The starting design was a nanobody modelled against a bacterial CTP synthase (glutamine hydrolyzing), with its three CDR loops and part of its framework resting on the enzyme. All binding effects described here came from computed structures, and none was measured in a laboratory.

Target sequence: MKKVALIAEYDPSFEPHVATERALRHSADGAGLEIKGDWISTEDLGPELYSEYQGLWIGPGSPYRNMRKTLEVIRYARENDVPLLGTCGGFQHVILEIARNMLGFKEAEHAEYDPYASDLFISELACSLAGREMALSLTQGSRAAALYGSTRTTERYYCNFGVNPAYVEELKKAPIRVSGSDAEGEIRVVEIPAHRFFIATLFVPQARSTRSCPHPLVDGFVKAVSAPLTRFS

Starting nanobody: DVQLVESGGGLVQPGGSLRLSCAASESDIGLYLMAWYRQGPGEQRELVAVIFVAGKTRYADSVKGRFTISRDNAKNMVYLLMSNLRPEDTAVYYCNRDDNDPWGQGTQVTVSS

Predicted starting complex, target first:
């Protein structure tokens, strides 16, 4: 039985967290796979996680209680070919990890934690997306577009923070693929093409998942978690 | 900007071995995963081997057990040791960090009796 770490400060009254549990079940059941998801607080992250869990889902919600440990886990997944799905706050922290560890912005920061930091890679959105469904474009040939079977989709957001436009050109220097953007060109999906699965979205794909129609990003994540370690998918 | 120059290709008999090299200039390749790709005649380019920052490796099923990817970060070099070569391994071989990067000229490997 494969195990997925669901990383966030679990709150059963927070709809995106409940949707995370349901979406994992929808995709596992739809694929006939036995997968267990365990919520792990960011305060409880440690190296034992890497031998116990075959996939890492950096969940919705921010601020996290321990951003430093969360970034360390994201880095581990990136550097060790461990399947990772980052959603909402998870996307925001994937961006911070890349900024700090691949681009050299050691003080890259999230405005919710410190609005006065010098390098705010994650800042408040000009217009809140919380509670909205918005269209976006997916890059043709990307892993995300392949999973959706389309270069267009509509997704639900729950967040007030996103990529600071001032740093978009810097982020494009990292060897990551911006595979999803909104109509204004704002970054909504990033991925690492050679990785088994490393995709982060500002939106909350689990919110659209149902038993009869599991979300394709979650399907892709579940398949990567279950695949033999030596196969390209 | 990273420039990647492939070398070490050539003509070899079936069952033979070759070692491909990829020299990176002006970049710390230790920060990135590195990969080898190949493109055979009339075929699409395919991922052959990946080495991740922490040293984990992954291979295409068609080459597993015969090819070994490695790197020397101090020299900014990536290698592909190919053994027990088969005619179907004939291709132009490329190294890259990300399949979105501009492709170099590659190095030709030809396996024929």
């Amino acid at each position: 039985m494969k195990k997925v770490a669901l990383i966030a400060e679990y709150d059963p009254s927070f709809e995106p967290h409940v949707a995370t549990e349901r979406a994992l079940r929808h995709s596992a059941d739809g694929a006939g796979l036995e997968i267990k998801g365990d919520w792990i607080s960011t305060e409880d992250l440690g190296p034992e996680l890497y031998s116990e869990y075959q996939g890492l889902w950096i969940g919705p919600g921010s601020p996290y209680r321990n951003m430093r440990k969360t970034l360390e886990v994201i880095r581990y997944a990136r550097e060790n070919d461990v399947p990772l799905l980052g959603t909402c706050g998870g996307f925001q922290h994937v961006i911070l990890e890349i900024a700090r560890n691949m681009l050299g912005f050691k003080e890259a920061e999230h405005a919710e934690y410190d609005p006065y930091a010098s390098d705010l890679f994650i800042s408040e959105l000009a217009c809140s997306l919380a509670g909205r469904e918005m269209a976006l474009s997916l890059t043709q040939g990307s892993r995300a577009a392949a999973l959706y079977g389309s270069t267009r989709t509509t997704e639900r957001y729950y967040c007030n923070f996103g990529v600071n436009p001032a740093y978009v050109e810097e982020l494009k220097k990292a060897p990551i693929r911006v595979s999803g953007s909104d109509a204004e060109g704002e970054i909504r999906v990033v991925e690492i093409p050679a990785h088994r699965f490393f995709i982060a979205t500002l939106f909350v794909p689990q919110a659209r998942s149902t038993r009869s129609c599991p979300h394709p990003l979650v399907d892709g994540f579940v398949k990567a978690v279950s695949a033999p370690l030596t196969r390209f998918s | 900007d990273v420039q990647l120059v492939e070398s070490g290709g050539g003509l070899v008999q079936p069952g033979g071995s070759l070692r491909l090299s990829c020299a990176a200039s002006e970049s710390d390749i230790g920060l990135y995963l590195m990969a080898w790709y190949r493109q055979g005649p009339g075929e699409q380019r395919e991922l052959v081997a990946v080495i991740f920052v922490a040293g984990k490796t992954r291979y295409a099923d068609s080459v597993k057990g015969r090819f070994t990817i490695s790197r020397d970060n101090a020299k900014n070099m990536v290698y592909l040791l190919m053994s027990n070569l088969r005619p179907e391994d004939t291709a132009v071989y490329y190294c890259n960090r990300d399949d979105n990067d501009p492709w170099g000229q590659g190095t030709q490997v030809t396996v024929s009796s």

Residues are numbered sequentially along each chain, not by an antibody scheme. In CDR2, the binder's Val53 and Ala54 met the target's helical Glu79, Phe52 lay against Asp81 and His195, and Arg58 formed a salt bridge with Asp81. In CDR1, Tyr32 touched the target's Met102 and Pro175, and Leu33 touched Ala194. Asp98 of CDR3 sat against the target's Pro193, while several framework residues gathered around Thr230 and Phe232. Each round was compared with the parent sequence, meaning the best design up to that point.

Round 1 made Val53Pro/Asp99Glu. The binder's Val53 had rested on the target's Glu79, and Asp99 had only grazed Arg177. The pair brought a predicted gain and was carried forward. Pro53 still lay on Glu79, now joined there by the binder's Phe52, while Glu99 remained at the fringe of Arg177. Proline may have stiffened CDR2 in a useful shape, but neither substitution was tested alone.

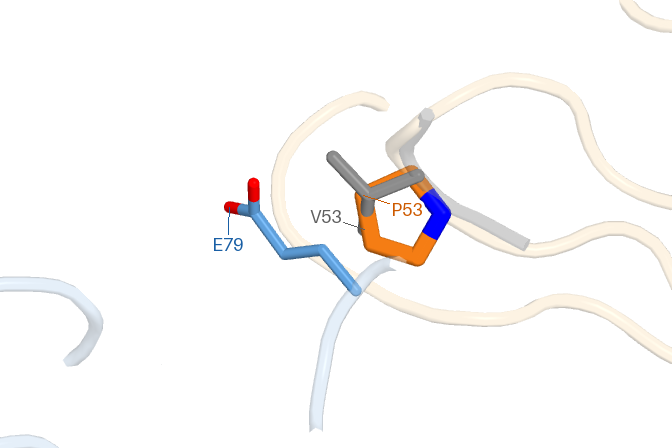
Val53Pro beside the target's Glu79, with the old side chain in gray, the new one in orange and target residues in blue. Each close-up shows one of several predicted models, with close polar atoms joined by dashes; some don't hold up in repeat predictions, and the text doesn't count them.

Round 2 tried Ala54Ser next door, where the alanine touched the target's Glu79 and shared a backbone hydrogen bond with it. The modelled interaction got stronger, and the serine joined the parent sequence. It kept that bond and added hydrogen bonding to the Glu79 backbone and to Asn80. A small hydroxyl group probably suited the polar atoms exposed on this part of the helix.

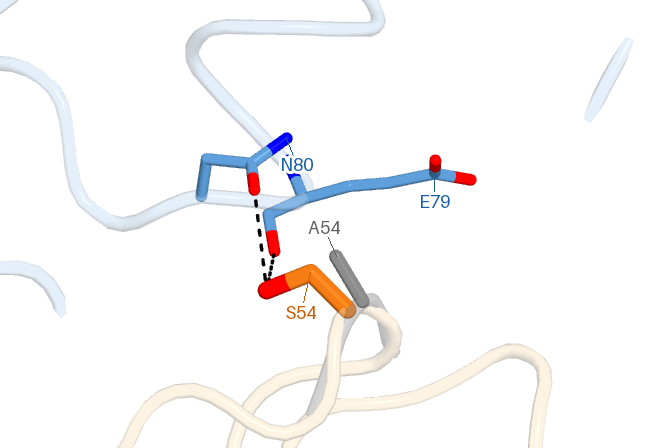
Ala54Ser with the target's Glu79 and Asn80.

In round 3, Pro53Arg replaced the ring that sat against the target's Glu79. The result was a large predicted loss. The variant could not be placed reliably on the target, so its contacts were unknown. Arginine might seem a natural partner for glutamate, but any attraction was perhaps outweighed by its bulk and the loss of proline's rigidity.

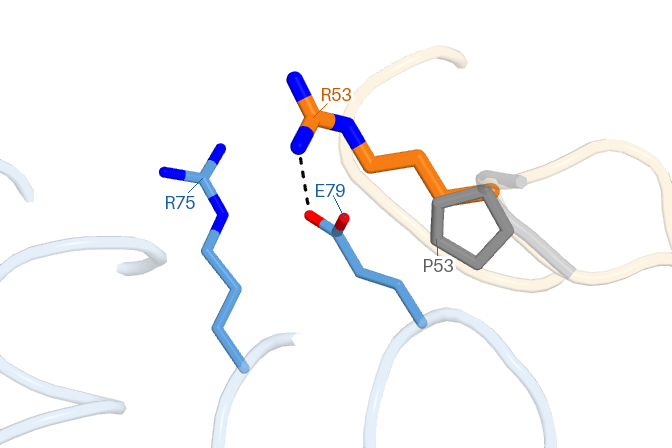
Pro53Arg near the target's Arg75 and Glu79.

Round 4 tested Tyr59His, at a CDR2 position that leaned on the target's Phe232. It was predicted to be neutral, and the parent sequence stayed as it was. Histidine only skimmed Thr230 and Phe232, which suggested that the tyrosine's closer contact contributed little.

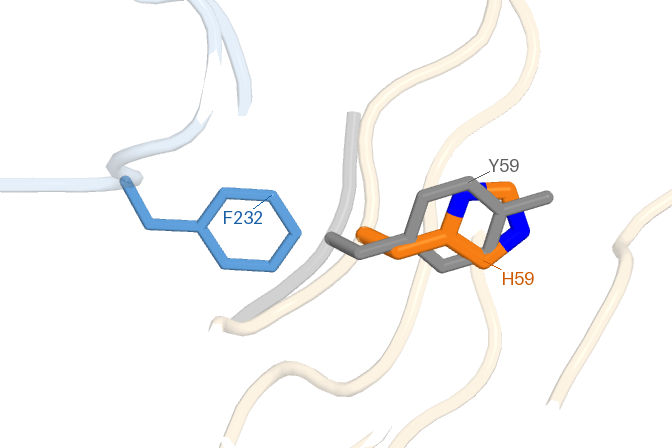
Tyr59His next to the target's Phe232.

Round 5 introduced Arg58Ile. Besides its salt bridge to the target's Asp81, the arginine had hydrogen-bonded to the Ala194 backbone and lain against Arg196. The variant scored far below the parent sequence, and no dependable binding arrangement emerged. Isoleucine has neither a charge nor a side-chain hydrogen bond donor, so it presumably removed an anchor linking two target loops.

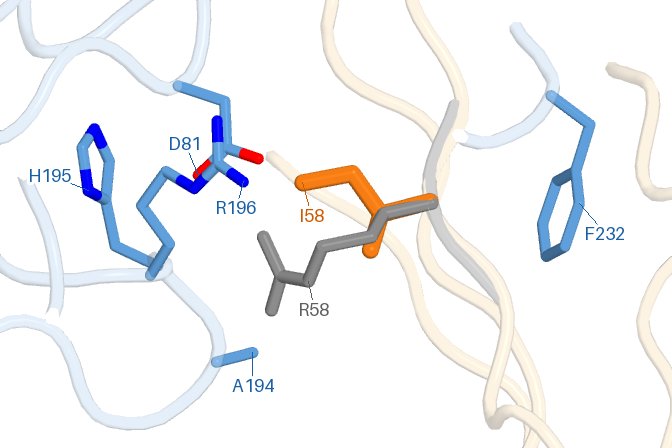
Arg58Ile, laid onto the earlier design's pose, with the target's Asp81, Ala194 and Arg196.

Round 6 combined Phe52Tyr/Tyr59Asn. The binder's Phe52 had nestled among the target's Glu79, Asp81 and His195, and Tyr59 had touched Phe232. Together the substitutions were predicted to be strongly deleterious. Tyr52 made hydrogen bonds to Asp81 and the Ala194 backbone but no longer lay on Glu79. Asn59 hardly reached Phe232, and the framework's Leu47 lost contact with Ala194. The new hydroxyl may have intruded on the partners of Arg58, though the asparagine could also have been responsible. Extra hydrogen bonds did not guarantee a better prediction.

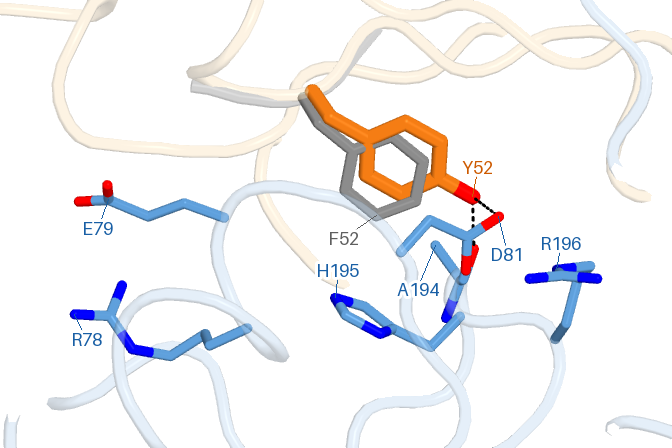
Phe52Tyr among the target's Glu79, Asp81, Ala194 and His195.

Round 7 made Thr57Asn, at a CDR2 residue that just brushed the target's Phe232 and Ser233. The modelled interaction was essentially unchanged, and the substitution was not kept. Asn57 had no lasting contact with the target, while the binder's Lys64 traded its closeness to the like-charged Arg231 for contact with Thr230. Little seemed to depend on this edge position.

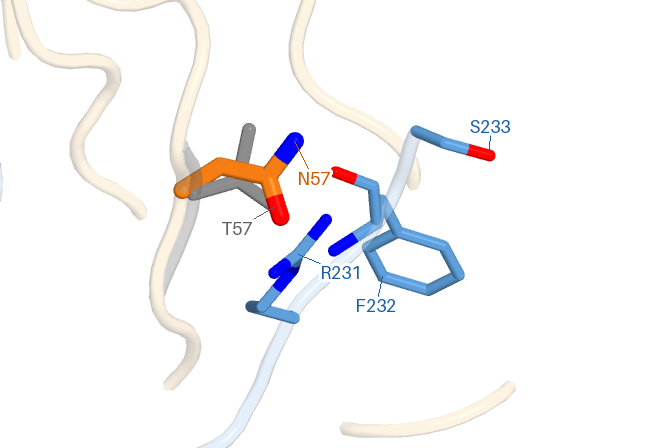
Thr57Asn near the target's Arg231, Phe232 and Ser233.

Round 8 paired Pro53Leu/Lys56Arg, replacing CDR2 residues that rested on the target's Glu79 and Asn80, respectively. A large predicted loss followed, and the model left the variant's placement uncertain. Losing the proline was a plausible cause, given round 3, but the effect of Arg56 could not be separated from it.

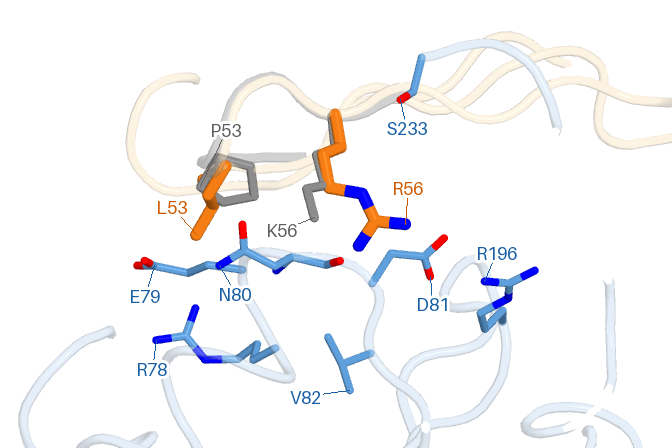
Pro53Leu/Lys56Arg, laid onto the earlier design's pose, near the target's Glu79, Asn80 and Asp81.

Round 9 tried Pro53Gly, removing the side chain that met the target's Glu79. This was predicted to be very harmful. Glycine made only faint contact with Glu79, although the binder's Ser54 now pressed against that residue. Excess bulk could not explain this loss. Taken together, the variants suggested that position 53 needed a compact side chain that both touched the helix and restrained the loop.

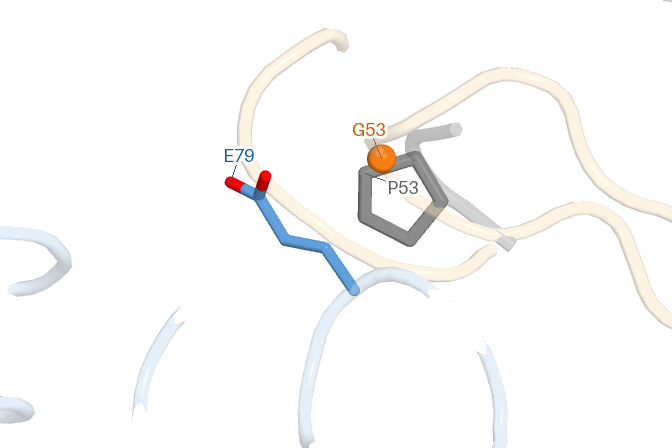
Pro53Gly beside the target's Glu79.

Round 10 changed CDR3 with Asp98Met/Asn100Arg. Asp98 had lain along the target's Ile192, Pro193 and Ala194, hydrogen-bonding to the Ala194 backbone, and Asn100 had touched Pro175 and bonded to its backbone. The modelled interaction got weaker, so the pair was dropped. Met98 reached Met102, Pro175 and Ile192, while Arg100 stayed on Pro175 but bonded to the backbones of Lys172 and Ala174. The longer side chains may have fitted less well, or the added positive charge may have been unwelcome near the target's lysines.

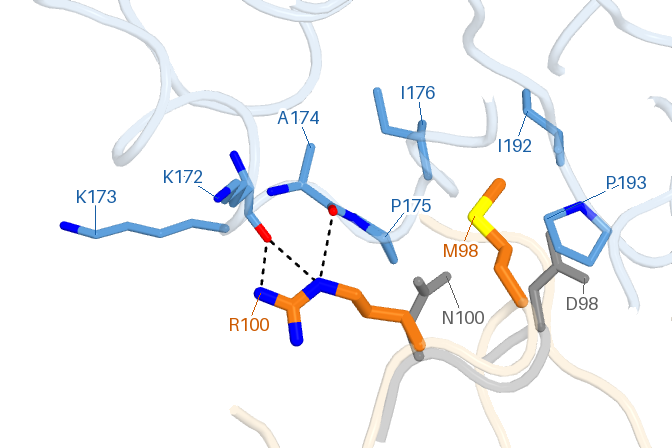
Asp98Met/Asn100Arg with the target's Lys172, Ala174, Pro175, Ile192 and Pro193.

In round 11, Leu33Pro altered the CDR1 residue that sat on the target's Ala194. It scored far below the parent sequence. Proline only grazed Ile192, and the binder's Leu47 also came away from Ala194. The ring was probably too short to replace leucine's nonpolar contact, and it may have distorted the backbone too.

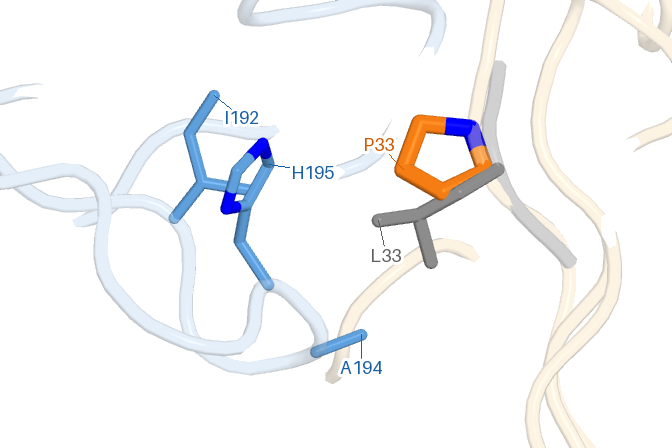
Leu33Pro near the target's Ile192, Ala194 and His195.

Round 12 put Leu33Val at the same position facing the target's Ala194. The modelled interaction became much weaker. Valine scarcely reached Ala194. Since it is nonpolar like leucine and lacks proline's backbone constraint, the simplest reading of both results was that side-chain length mattered here.

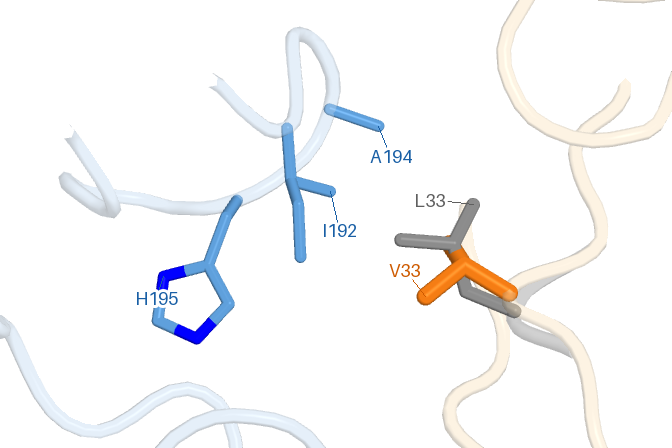
Leu33Val with the target's Ile192, Ala194 and His195.

Round 13 made Asp98Ser alone, replacing the aspartate that lay along the target's Ile192 to Ala194 and bonded to that loop's backbone. It was predicted to be beneficial and entered the parent sequence. Serine gave up those contacts and settled against Pro175. Elsewhere, the binder's Lys64 was no longer close to the like-charged Arg231, although Arg58 now had the charge of Arg196 nearby. The contacts did not clearly explain the gain, but a small neutral residue may have been easier to bury against this largely nonpolar patch than a carboxylate.

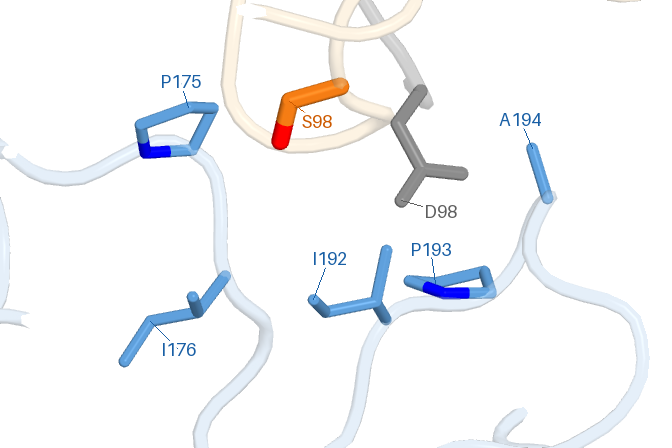
Asp98Ser among the target's Pro175, Ile192, Pro193 and Ala194.

Round 14 repeated Leu33Pro on the updated parent sequence, where the leucine still rested on the target's Ala194. Again there was a large predicted loss. Proline made only glancing contact with Ile192 and Ala194, and the binder's Lys56 left Asn80. The change in CDR3 had apparently not eased the need for leucine's reach.

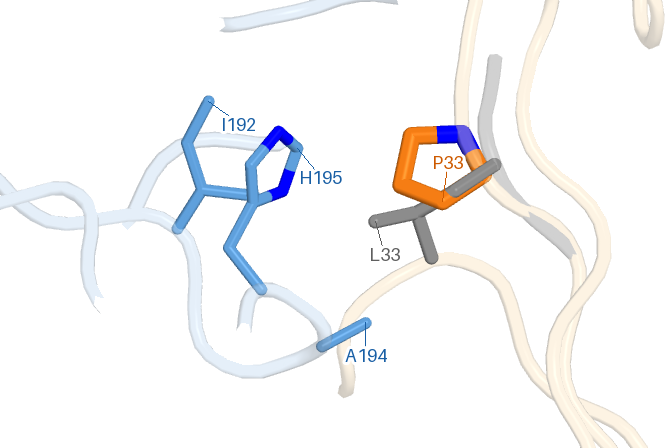
Leu33Pro in the Ser98 design, near the target's Ile192, Ala194 and His195.

Round 15 tested Met34Leu, at a CDR1 residue with no persistent target contact. It was predicted to be harmless but offered no advantage and was not kept. Leucine also stayed clear of the target, while the binder's Arg58 picked up contact with Phe232 and Asn100 with Arg177. A conservative swap away from the interface probably left the fit largely intact.

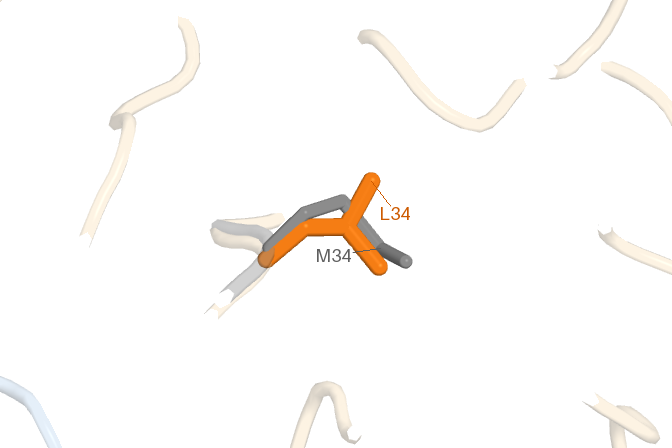
Met34Leu, with no target residue close enough to be drawn.

Round 16 revisited Tyr59His, with the tyrosine still lying against the target's Phe232. The variant scored about level with the parent sequence, which was retained. As before, histidine only brushed Thr230 and Phe232, supporting the view that this contact was secondary.

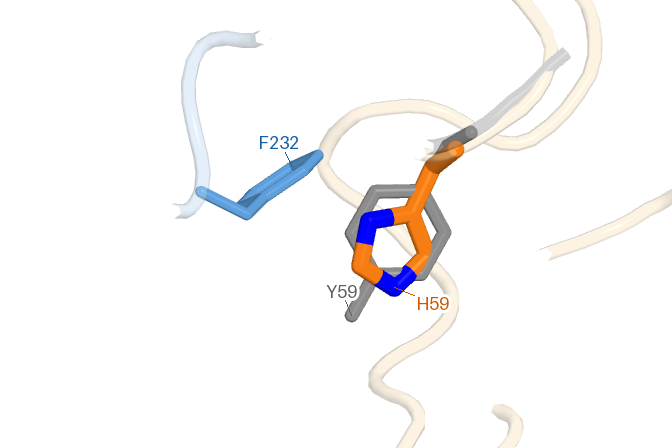
Tyr59His in the Ser98 design, beside the target's Phe232.

Round 17 made Tyr32Asn, replacing the CDR1 ring that covered the target's Met102 and Pro175. The substitution was predicted to be neutral and was left out. Asparagine kept only a light touch on both residues. Although an aromatic ring looked well suited to that nonpolar surface, it seemed to add little there.

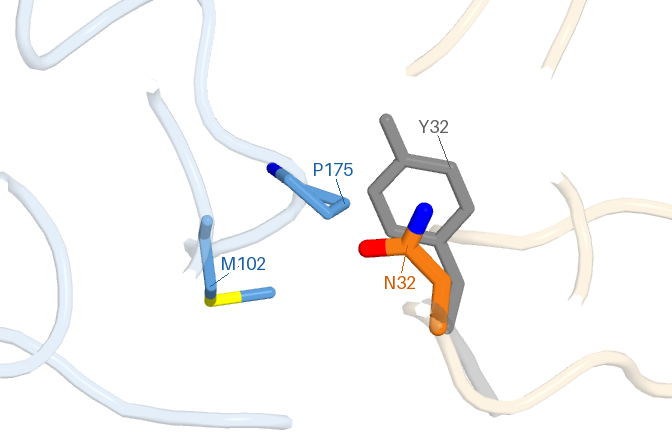
Tyr32Asn with the target's Met102 and Pro175.

The best design overall was the one from round 13, carrying Val53Pro/Ala54Ser/Asp98Ser/Asp99Glu. It scored far above the starting nanobody, and its interface was modelled with confidence. In that model, the binder's Glu99 formed a salt bridge with the target's Arg177, Asn100 bonded to the Ile176 backbone, and Arg97 joined Ser98 on Pro175.

Final nanobody: DVQLVESGGGLVQPGGSLRLSCAASESDIGLYLMAWYRQGPGEQRELVAVIFPSGKTRYADSVKGRFTISRDNAKNMVYLLMSNLRPEDTAVYYCNRSENDPWGQGTQVTVSS

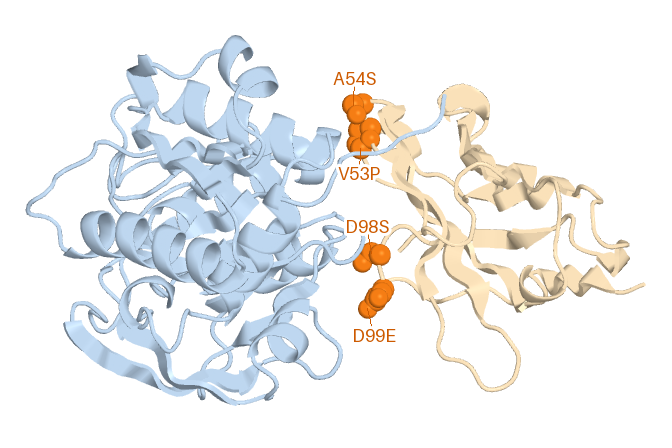
The whole final complex, with the target in pale blue, the binder in pale orange and the side chains that differ from the start as orange spheres.

For this target, the predictions favored a close fit to Glu79, Asn80 and Asp81 and to the loop around Ala194. On the binder, that meant a compact, rigid proline at 53, a small hydrogen-bonding serine at 54, an arginine at 58 to link Asp81 with the Ala194 backbone, and a leucine at 33 long enough to reach Ala194. Small, uncharged serine was preferred to aspartate at 98. Phenylalanine at 52 and glutamate at 99 belonged to the favored design, though neither was tested in isolation. Positions 32, 34, 57 and 59 each tolerated a substitution with little predicted effect.

The predictions argued against arginine or glycine at 53, shorter side chains at 33, and a nonpolar replacement for Arg58. They also disfavored Phe52Tyr/Tyr59Asn, Pro53Leu/Lys56Arg and Asp98Met/Asn100Arg as pairs, without showing which member was responsible.